# Mutating a nanobody against a glutaredoxin

The target is glutaredoxin from Clostridiales Family XVII. Incertae Sedis.

Target sequence: MGEVVVATSPWCHTCPATIRQWKDLANQYGFTVREVDVGTLEGRELAVKLYIRSVPSTIINNQVVHVGVIDRQTALDLLKKHGIIAS

Starting nanobody, numbered sequentially along the chain: QVQLVESGGGVVQPGRSLRLSCAASGFTENVHAMGWYRQAPGKQRELVASILIRDGSTNYADSVKGRFTISRDNSKNTMYLQMNSLKPEDTAVYYCARPDGPDSYSVYYETYWGQGTQVTVSS

In silico complex, binder last:
Amino acid sequence: MGEVVVATSPWCHTCPATIRQWKDLANQYGFTVREVDVGTLEGRELAVKLYIRSVPSTIINNQVVHVGVIDRQTALDLLKKHGIIAS
Amino acid sequence: QVQLVESGGGVVQPGRSLRLSCAASGFTENVHAMGWYRQAPGKQRELVASILIRDGSTNYADSVKGRFTISRDNSKNTMYLQMNSLKPEDTAVYYCARPDGPDSYSVYYETYWGQGTQVTVSS
Repeated sequence: MGEVVVATSPWCHTCPATIRQWKDLANQYGFTVREVDVGTLEGRELAVKLYIRSVPSTIINNQVVHVGVIDRQTALDLLKKHGIIAS
Repeated sequence: QVQLVESGGGVVQPGRSLRLSCAASGFTENVHAMGWYRQAPGKQRELVASILIRDGSTNYADSVKGRFTISRDNSKNTMYLQMNSLKPEDTAVYYCARPDGPDSYSVYYETYWGQGTQVTVSS
């Protein structure tokens, strides 16, 4: 099952809507979404590893595929491009 | 010197309300966000609610949506958490928190914490 990871922060006011959009897509298309708070140990390590400087950031297959808020069509295009859902 | 001082905690019965206050001092004019975390025994500290200073937008944990309201009083540099319909699972130490970073989107920040105020909800 495919997974989309979203790096977030408790201080990021656009992050809740971004997470809701990904979770809605995950429910519709059958993949998982994992939110990673960059203030945690895991989140700090992820940010160093993948050179994440800002939130929200979207990660698929251990690479940053999008930085910032994302509209639905762009999210769908990324899911298809990275093999999470069928073209 | 930066200080965050919480107050308003206590012991209440389920279904009752409490209002927490956080008095902030020593912060610069560039404070961009403030919030409340809580930590129950044996659990990790979790975000309860946050508010952006610039536009007042808010964020809530799913477990408290519709029951808790974060607000602030700009004239007194005080932040509040109104906690309604309290449940035993809300029992925790509540911490006022503030990031020290360039903006609310940066991963480069440290978090300042208050000393915490105990909220106990039990019958």

All structures here are computed rather than measured, as is every judgment of whether a mutation strengthens, weakens or preserves binding.

## CDR3 and its neighbors around target W11, C12 and R53

What does Y105L/Y108E, which replaces two tyrosines in the binder's CDR3, do to the starting design?

Prediction: The mutant is predicted to bind about equally well. Binder L105 rests against target C12 as the tyrosine does, and keeps the main-chain hydrogen bond with target V55, which needs no particular side chain. At binder position 108, a ring lying against target R53 gives way to a glutamate that forms a salt bridge with it. One way of engaging the arginine seems to substitute for another. The starting design remains the best so far.

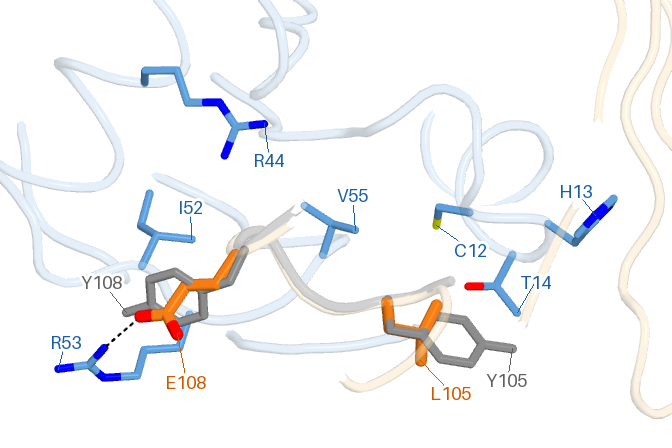
Y105L/Y108E near target C12, R53 and V55, with old side chains in gray, new ones in orange and target residues in blue. Dashes in these pictures mark polar contacts in a single prediction; the text goes by what most predictions agree on, which may be fewer bonds.

How does the design respond to M34K/Y109S, in CDR1 and CDR3?

Prediction: The pair is predicted to destabilize the complex severely. Binder Y109 lies against target W11 and makes a backbone hydrogen bond to target R44, whereas binder M34 only grazes W11. The mutant cannot be placed reliably on the target, so its contacts are unknown. Serine may be too small to cover the tryptophan, but lysine could also disturb the nanobody itself, since position 34 usually points into its core.

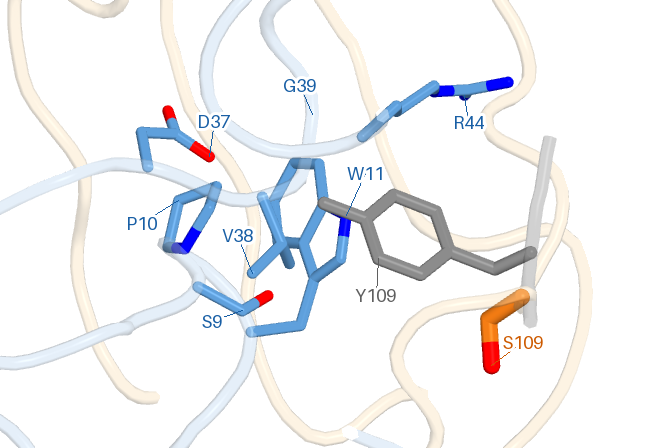
Y109S, shown with target W11, V38 and R44.

What is the effect of Y105H/T111K, both in CDR3?

Prediction: The predicted effect is strongly negative. In the starting design, Y105 touches target C12 and pairs its backbone with target V55, while T111 has only marginal contact with target W11. No dependable bound structure emerges for the mutant. Since leucine is tolerated at 105 in the earlier pair, the polarity of histidine is a likelier problem than the loss of tyrosine as such, though the new lysine may contribute.

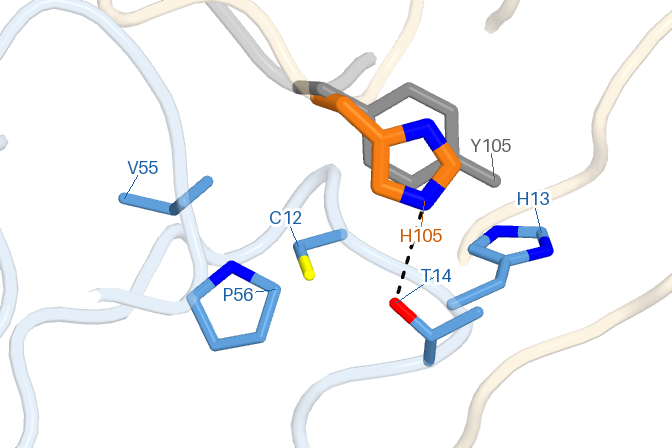
Y105H, shown with target C12, H13 and V55.

How does S57N/Y109V, in CDR2 and CDR3, compare with the starting design?

Prediction: It is predicted to bind far worse. Binder S57 hardly reaches target H13, so it has little contact to lose, while binder Y109 sits directly against target W11. The mutant's position on the target is uncertain. Valine is hydrophobic but short, which suggests that position 109 needs reach or a flat ring as well as nonpolar surface. An effect of the asparagine cannot be excluded.

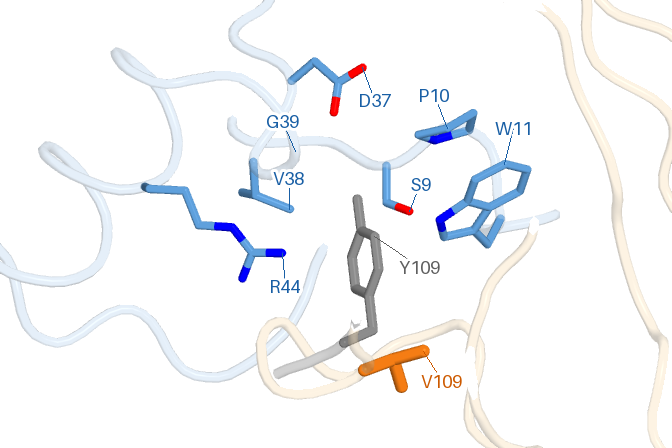
Y109V beside target P10, W11 and R44.

What follows from L52H/P99F, which puts aromatic rings into CDR2 and CDR3?

Prediction: The change is computed to be highly unfavorable. It replaces binder L52, which leans on target H13, and binder P99, which leans on target W11, and it leaves no trustworthy model of the complex. Proline is compact and restrains the loop. Phenylalanine may both crowd the tryptophan and loosen CDR3, although its effect cannot be separated from that of the histidine.

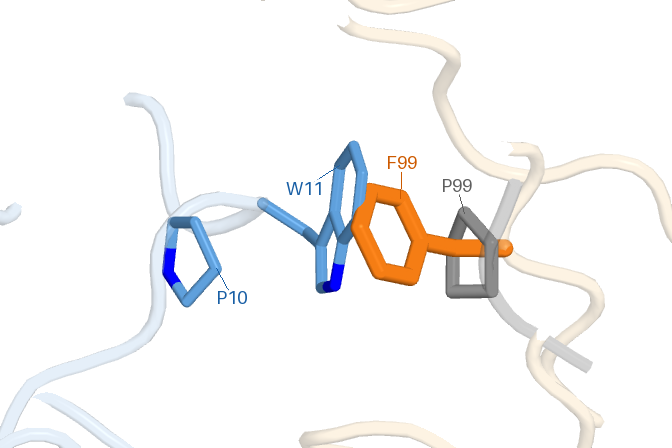
P99F laid onto the earlier design's pose, with target P10 and W11.

What happens when S104R/Y108K adds positive charge to CDR3?

Prediction: The complex is predicted to be much less stable. Before the change, binder S104 contacts target W11 and binder Y108 contacts target R53; afterward, no binding arrangement can be assigned with confidence. Lysine would put a positive charge next to R53, where the negative glutamate is tolerated, so repulsion is a reasonable inference. Arginine may also be too large for position 104.

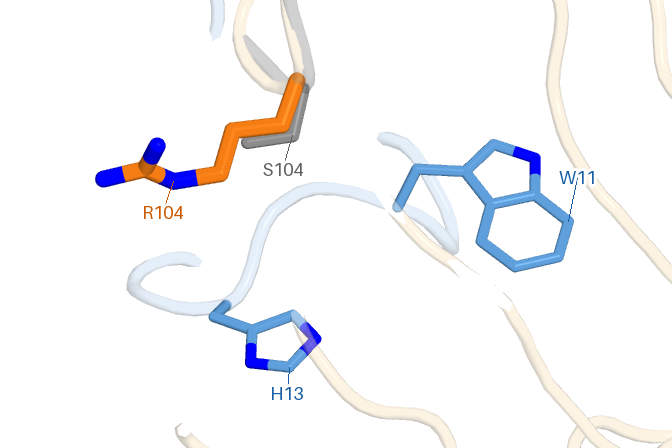
S104R, shown with target W11 and H13.

## CDR2 and CDR3 around target P10, W11 and H13

What does L52S/S57Y, within CDR2, do to the starting design?

Prediction: This mutant is predicted to bind better. The two binder positions trade roles at target H13: shortening L52 to serine leaves only a glancing contact, while Y57 settles against the histidine that S57 scarcely reaches. An aromatic ring may suit the flat imidazole better than leucine does, and the smaller residue at 52 may make room for it. Neither mutation is tested alone, and both are carried forward in the best design so far.

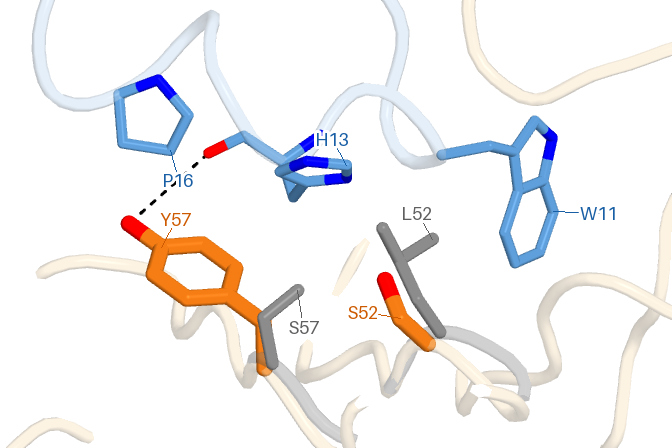
L52S/S57Y, shown with target W11, H13 and P16.

On this new background, what is the effect of S50D/Y108R, in CDR2 and CDR3?

Prediction: The pair is computed to be very unfavorable. In the best design so far, S50 lies against target W11 and hydrogen-bonds to the backbone of target P10; D50 only brushes these residues. Binder R108 loses the tyrosine's contact with target R53 and merely skims target R44. A charged aspartate cannot donate a hydrogen bond as serine can and is costly to bury, and R53 may repel the new arginine. Either could account for the loss.

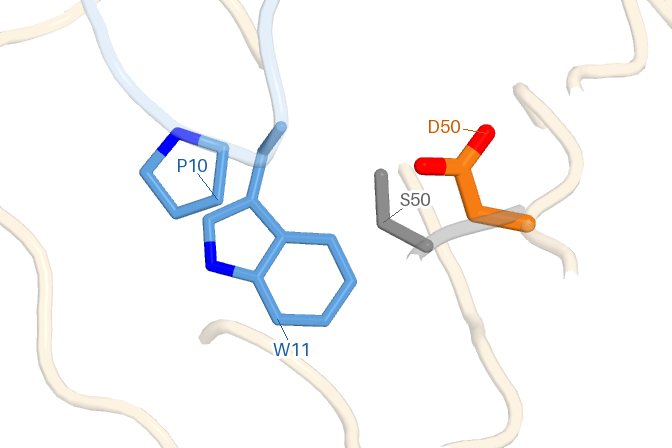
S50D beside target P10 and W11.

How does S104T/S106R, which enlarges two CDR3 serines, fare?

Prediction: A large destabilization is predicted. Binder S104 now hydrogen-bonds to the backbone of target W11, and binder S106 sits at the fringe of target R53 and S54. The mutant has no reliable docked structure. Threonine retains a hydroxyl, but its added methyl group might not fit, while arginine at 106 would again bring positive charge close to R53.

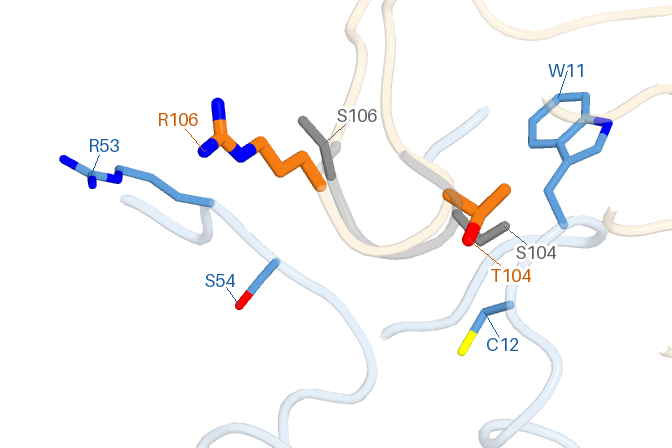
S104T/S106R, shown with target W11, R53 and S54.

What comes of D55L/R98S, which removes one charge from CDR2 and another from CDR3?

Prediction: The predicted effect is positive. Binder D55 has only a faint contact with target H13, and L55 has no consistent contact with the target at all. Binder position 98 grazes target W11 as either arginine or serine. These contacts do not explain the gain, which might arise indirectly through loop shape. Both mutations are kept, joining L52S/S57Y in the best design so far.

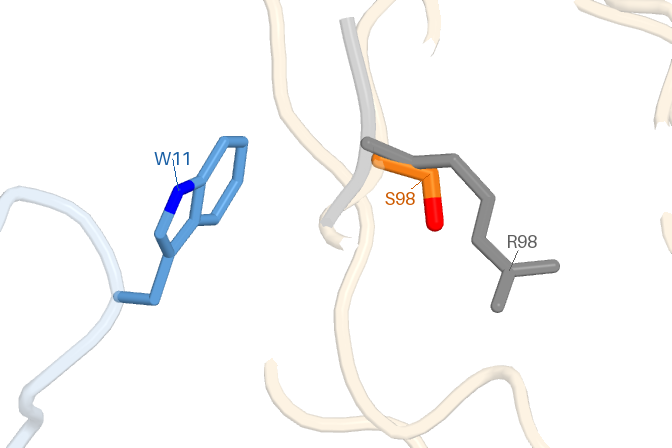
R98S, shown with target W11.

## Binder residues 105 to 109 and the target surface from W11 to V55

What does V107L/Y108L, placing adjacent leucines in CDR3, do to this design?

Prediction: The mutant is predicted to bind much worse. Binder V107 nestles among target V38, I52, R53 and S54, with backbone hydrogen bonds to target R44 and R53, and binder Y108 lies along R53. With the leucines, no convincing complex is found. The site around 107 may be too tight for even one more carbon, and leucine at 108 offers the arginine neither a ring nor a negative charge.

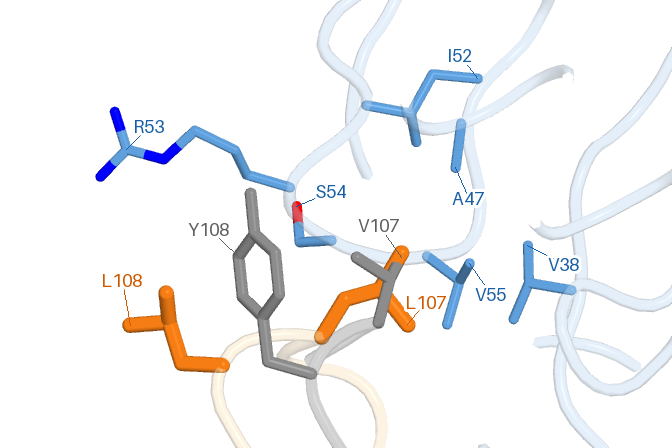
V107L/Y108L among target V38, I52, R53 and S54.

How does M34V/Y108Q, in CDR1 and CDR3, compare with the best design so far?

Prediction: It is computed to be unfavorable. Binder V34, like the methionine, only skirts target W11, but Q108 has no lasting target contact in place of the tyrosine's hold on R53. Binder A33 gains a contact with W11, which evidently does not compensate. Glutamine resembles glutamate without its charge, so the result fits the idea that the salt bridge is what makes Y108E acceptable. M34V may still share responsibility.

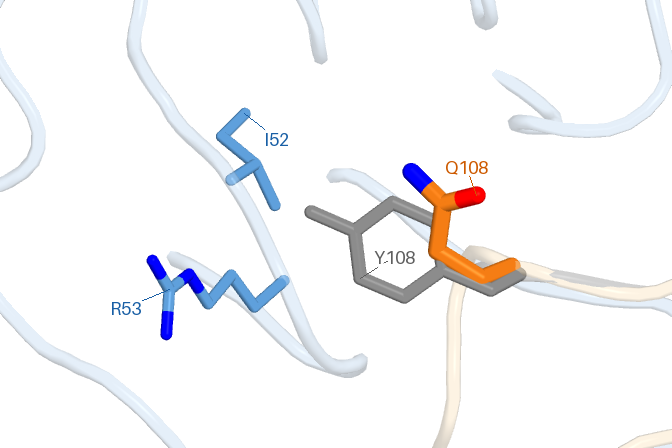
Y108Q beside target I52 and R53.

What is the result of Y57K/Y109V, which replaces one tyrosine each in CDR2 and CDR3?

Prediction: These mutations are predicted to destabilize the complex greatly. They remove the binder rings that cover target H13 and W11, respectively, and the mutant's binding mode is unresolved. Y109V now accompanies a large loss with two different partners, which strengthens the case for tyrosine at 109. Both partners alter position 57, however, so the valine's own effect is not isolated.

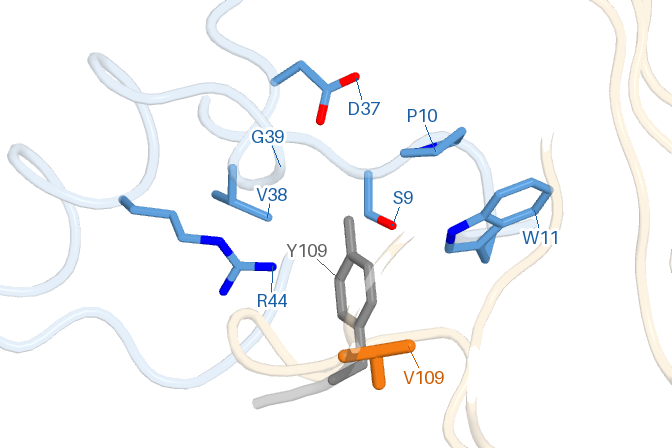
Y109V, shown with target W11, V38 and R44.

How does the complex respond to S106Q/V107Y in CDR3?

Prediction: The predicted effect is sharply negative. Binder S106 is peripheral to target R53 and S54, whereas binder V107 is closely surrounded, with target V38 and I52 among its neighbors. The mutant yields no credible placement. A tyrosine probably overfills the space that valine occupies, which could pull the binder's backbone away from its hydrogen bonds with target R44 and R53. The glutamine's role is unknown.

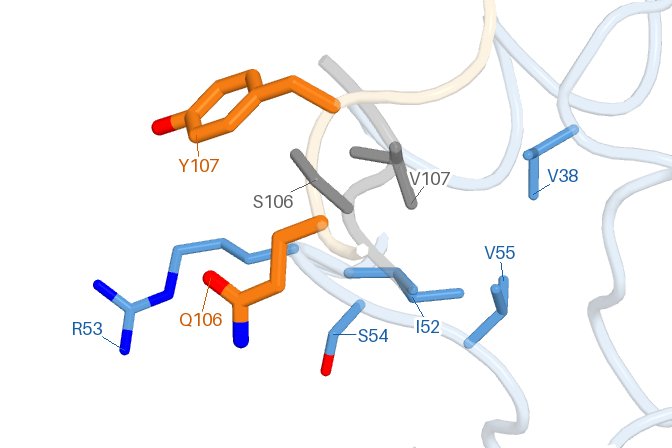
S106Q/V107Y laid onto the earlier design's pose, with target V38, I52, R53 and S54.

What happens with P99L/V107D, also within CDR3?

Prediction: Far weaker binding is expected. Both original binder residues make nonpolar contacts, P99 with target W11 and V107 with target V38 and I52, and the mutant cannot be modelled on the target with confidence. Aspartate is close to valine in size, but would bring a charge into a largely hydrophobic site. Leucine at 99 also removes proline's restraint on the loop, so there are two plausible causes.

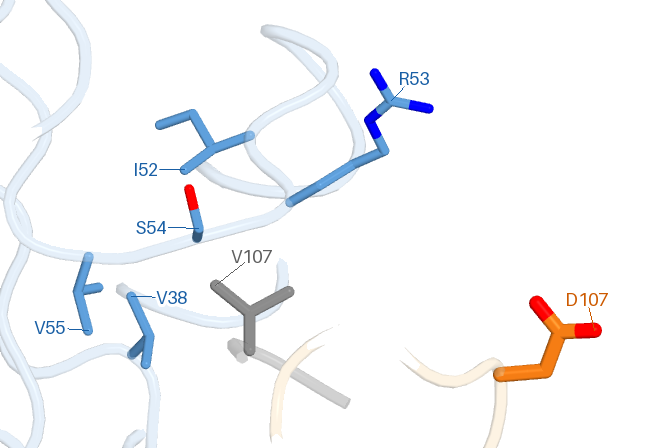
V107D laid onto the earlier design's pose, with target V38, I52 and R53.

What effect does V107G/Y108F have in the same loop?

Prediction: The combination is computed to be strongly unfavorable. Its bound geometry is uncertain, but phenylalanine retains the ring that binder Y108 lays against target R53, losing only the hydroxyl. Glycine is the more drastic change: it would empty the space between target V38 and I52 and make a hydrogen-bonded stretch of binder backbone more flexible. That makes position 107 the likelier cause, without proving it.

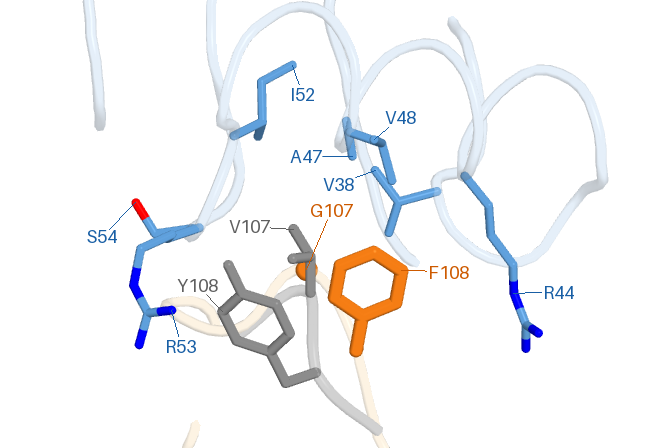
V107G/Y108F among target V38, R44, I52 and R53.

How does V107P/Y108L, at the same two positions, fare?

Prediction: Binding is predicted to be far worse. Binder V107 pairs its backbone with that of target R53, and binder Y108 rests on the same residue; the mutant settles into no well-defined complex. Proline is nonpolar and similar to valine in size, but it lacks a backbone NH and restricts the chain's shape, so it may disrupt this pairing. Losing the ring at 108 may add to the cost.

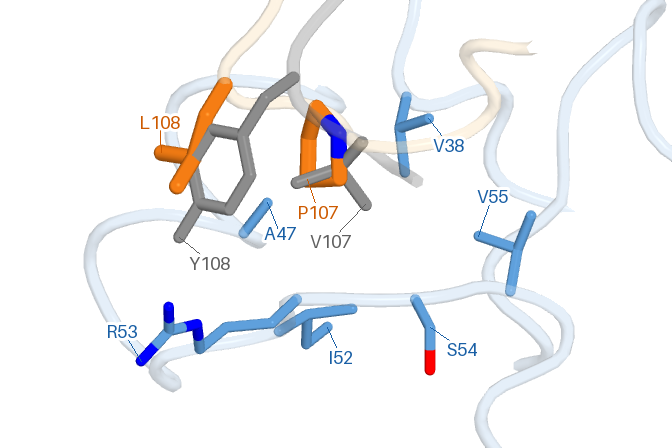
V107P/Y108L, shown with target V38, I52, R53 and S54.

What does S50I/Y105Q, in CDR2 and CDR3, do to the best design so far?

Prediction: The pair is predicted to destabilize the complex substantially. Binder S50 sits against target W11. In this background, binder Y105 spans target C12, H13 and T14, hydrogen-bonds to H13 and keeps its main-chain bond with target V55. The mutant's contacts cannot be established. Isoleucine may crowd the tryptophan, while glutamine, like histidine before it, may lack the nonpolar surface that tyrosine or leucine supplies.

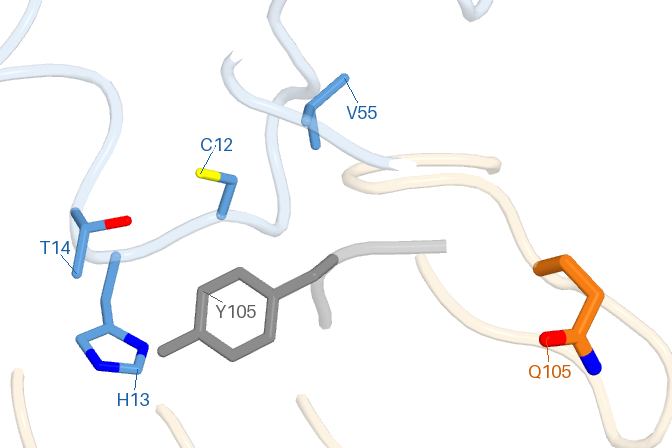
Y105Q laid onto the earlier design's pose, with target C12, H13, T14 and V55.

## The interface as a whole

The best design overall carries L52S/D55L/S57Y/R98S. It is predicted to bind better than the starting nanobody, and its interface is modelled with moderate confidence.

Final sequence: QVQLVESGGGVVQPGRSLRLSCAASGFTENVHAMGWYRQAPGKQRELVASISIRLGYTNYADSVKGRFTISRDNSKNTMYLQMNSLKPEDTAVYYCASPDGPDSYSVYYETYWGQGTQVTVSS

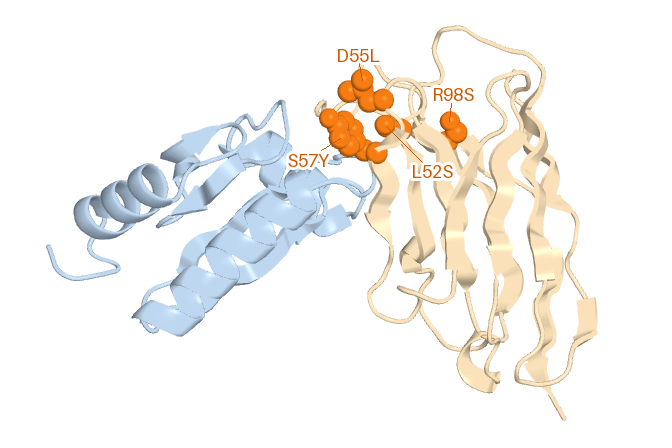
The final complex, with the target in pale blue, the binder in pale orange and side chains that differ from the start as orange spheres.

Because every mutant changes two residues, the preferences of single positions are inferences. Around target P10 and W11, the predictions favor keeping the cradle formed by binder framework residues Y37 and L47 together with S50, A97, P99 and Y109. Of these, position 50 appears to need a small, uncharged side chain, 99 a proline and 109 a large ring. At target H13, they favor tyrosine at binder position 57 paired with serine at 52. Binder position 105, beside target C12, suits tyrosine and, in the starting background, tolerates leucine. D55L/R98S is favored as a pair despite making little direct contact.

At the patch formed by target V38, I52 and R53, the predictions favor valine at binder position 107, with its backbone hydrogen bonds intact, and a side chain at 108 that engages R53, either tyrosine or possibly glutamate. They argue against enlarging, removing or charging the side chain at 107 or putting proline there, against shortening Y109, and against adding positive charge to CDR3 near the target's arginines.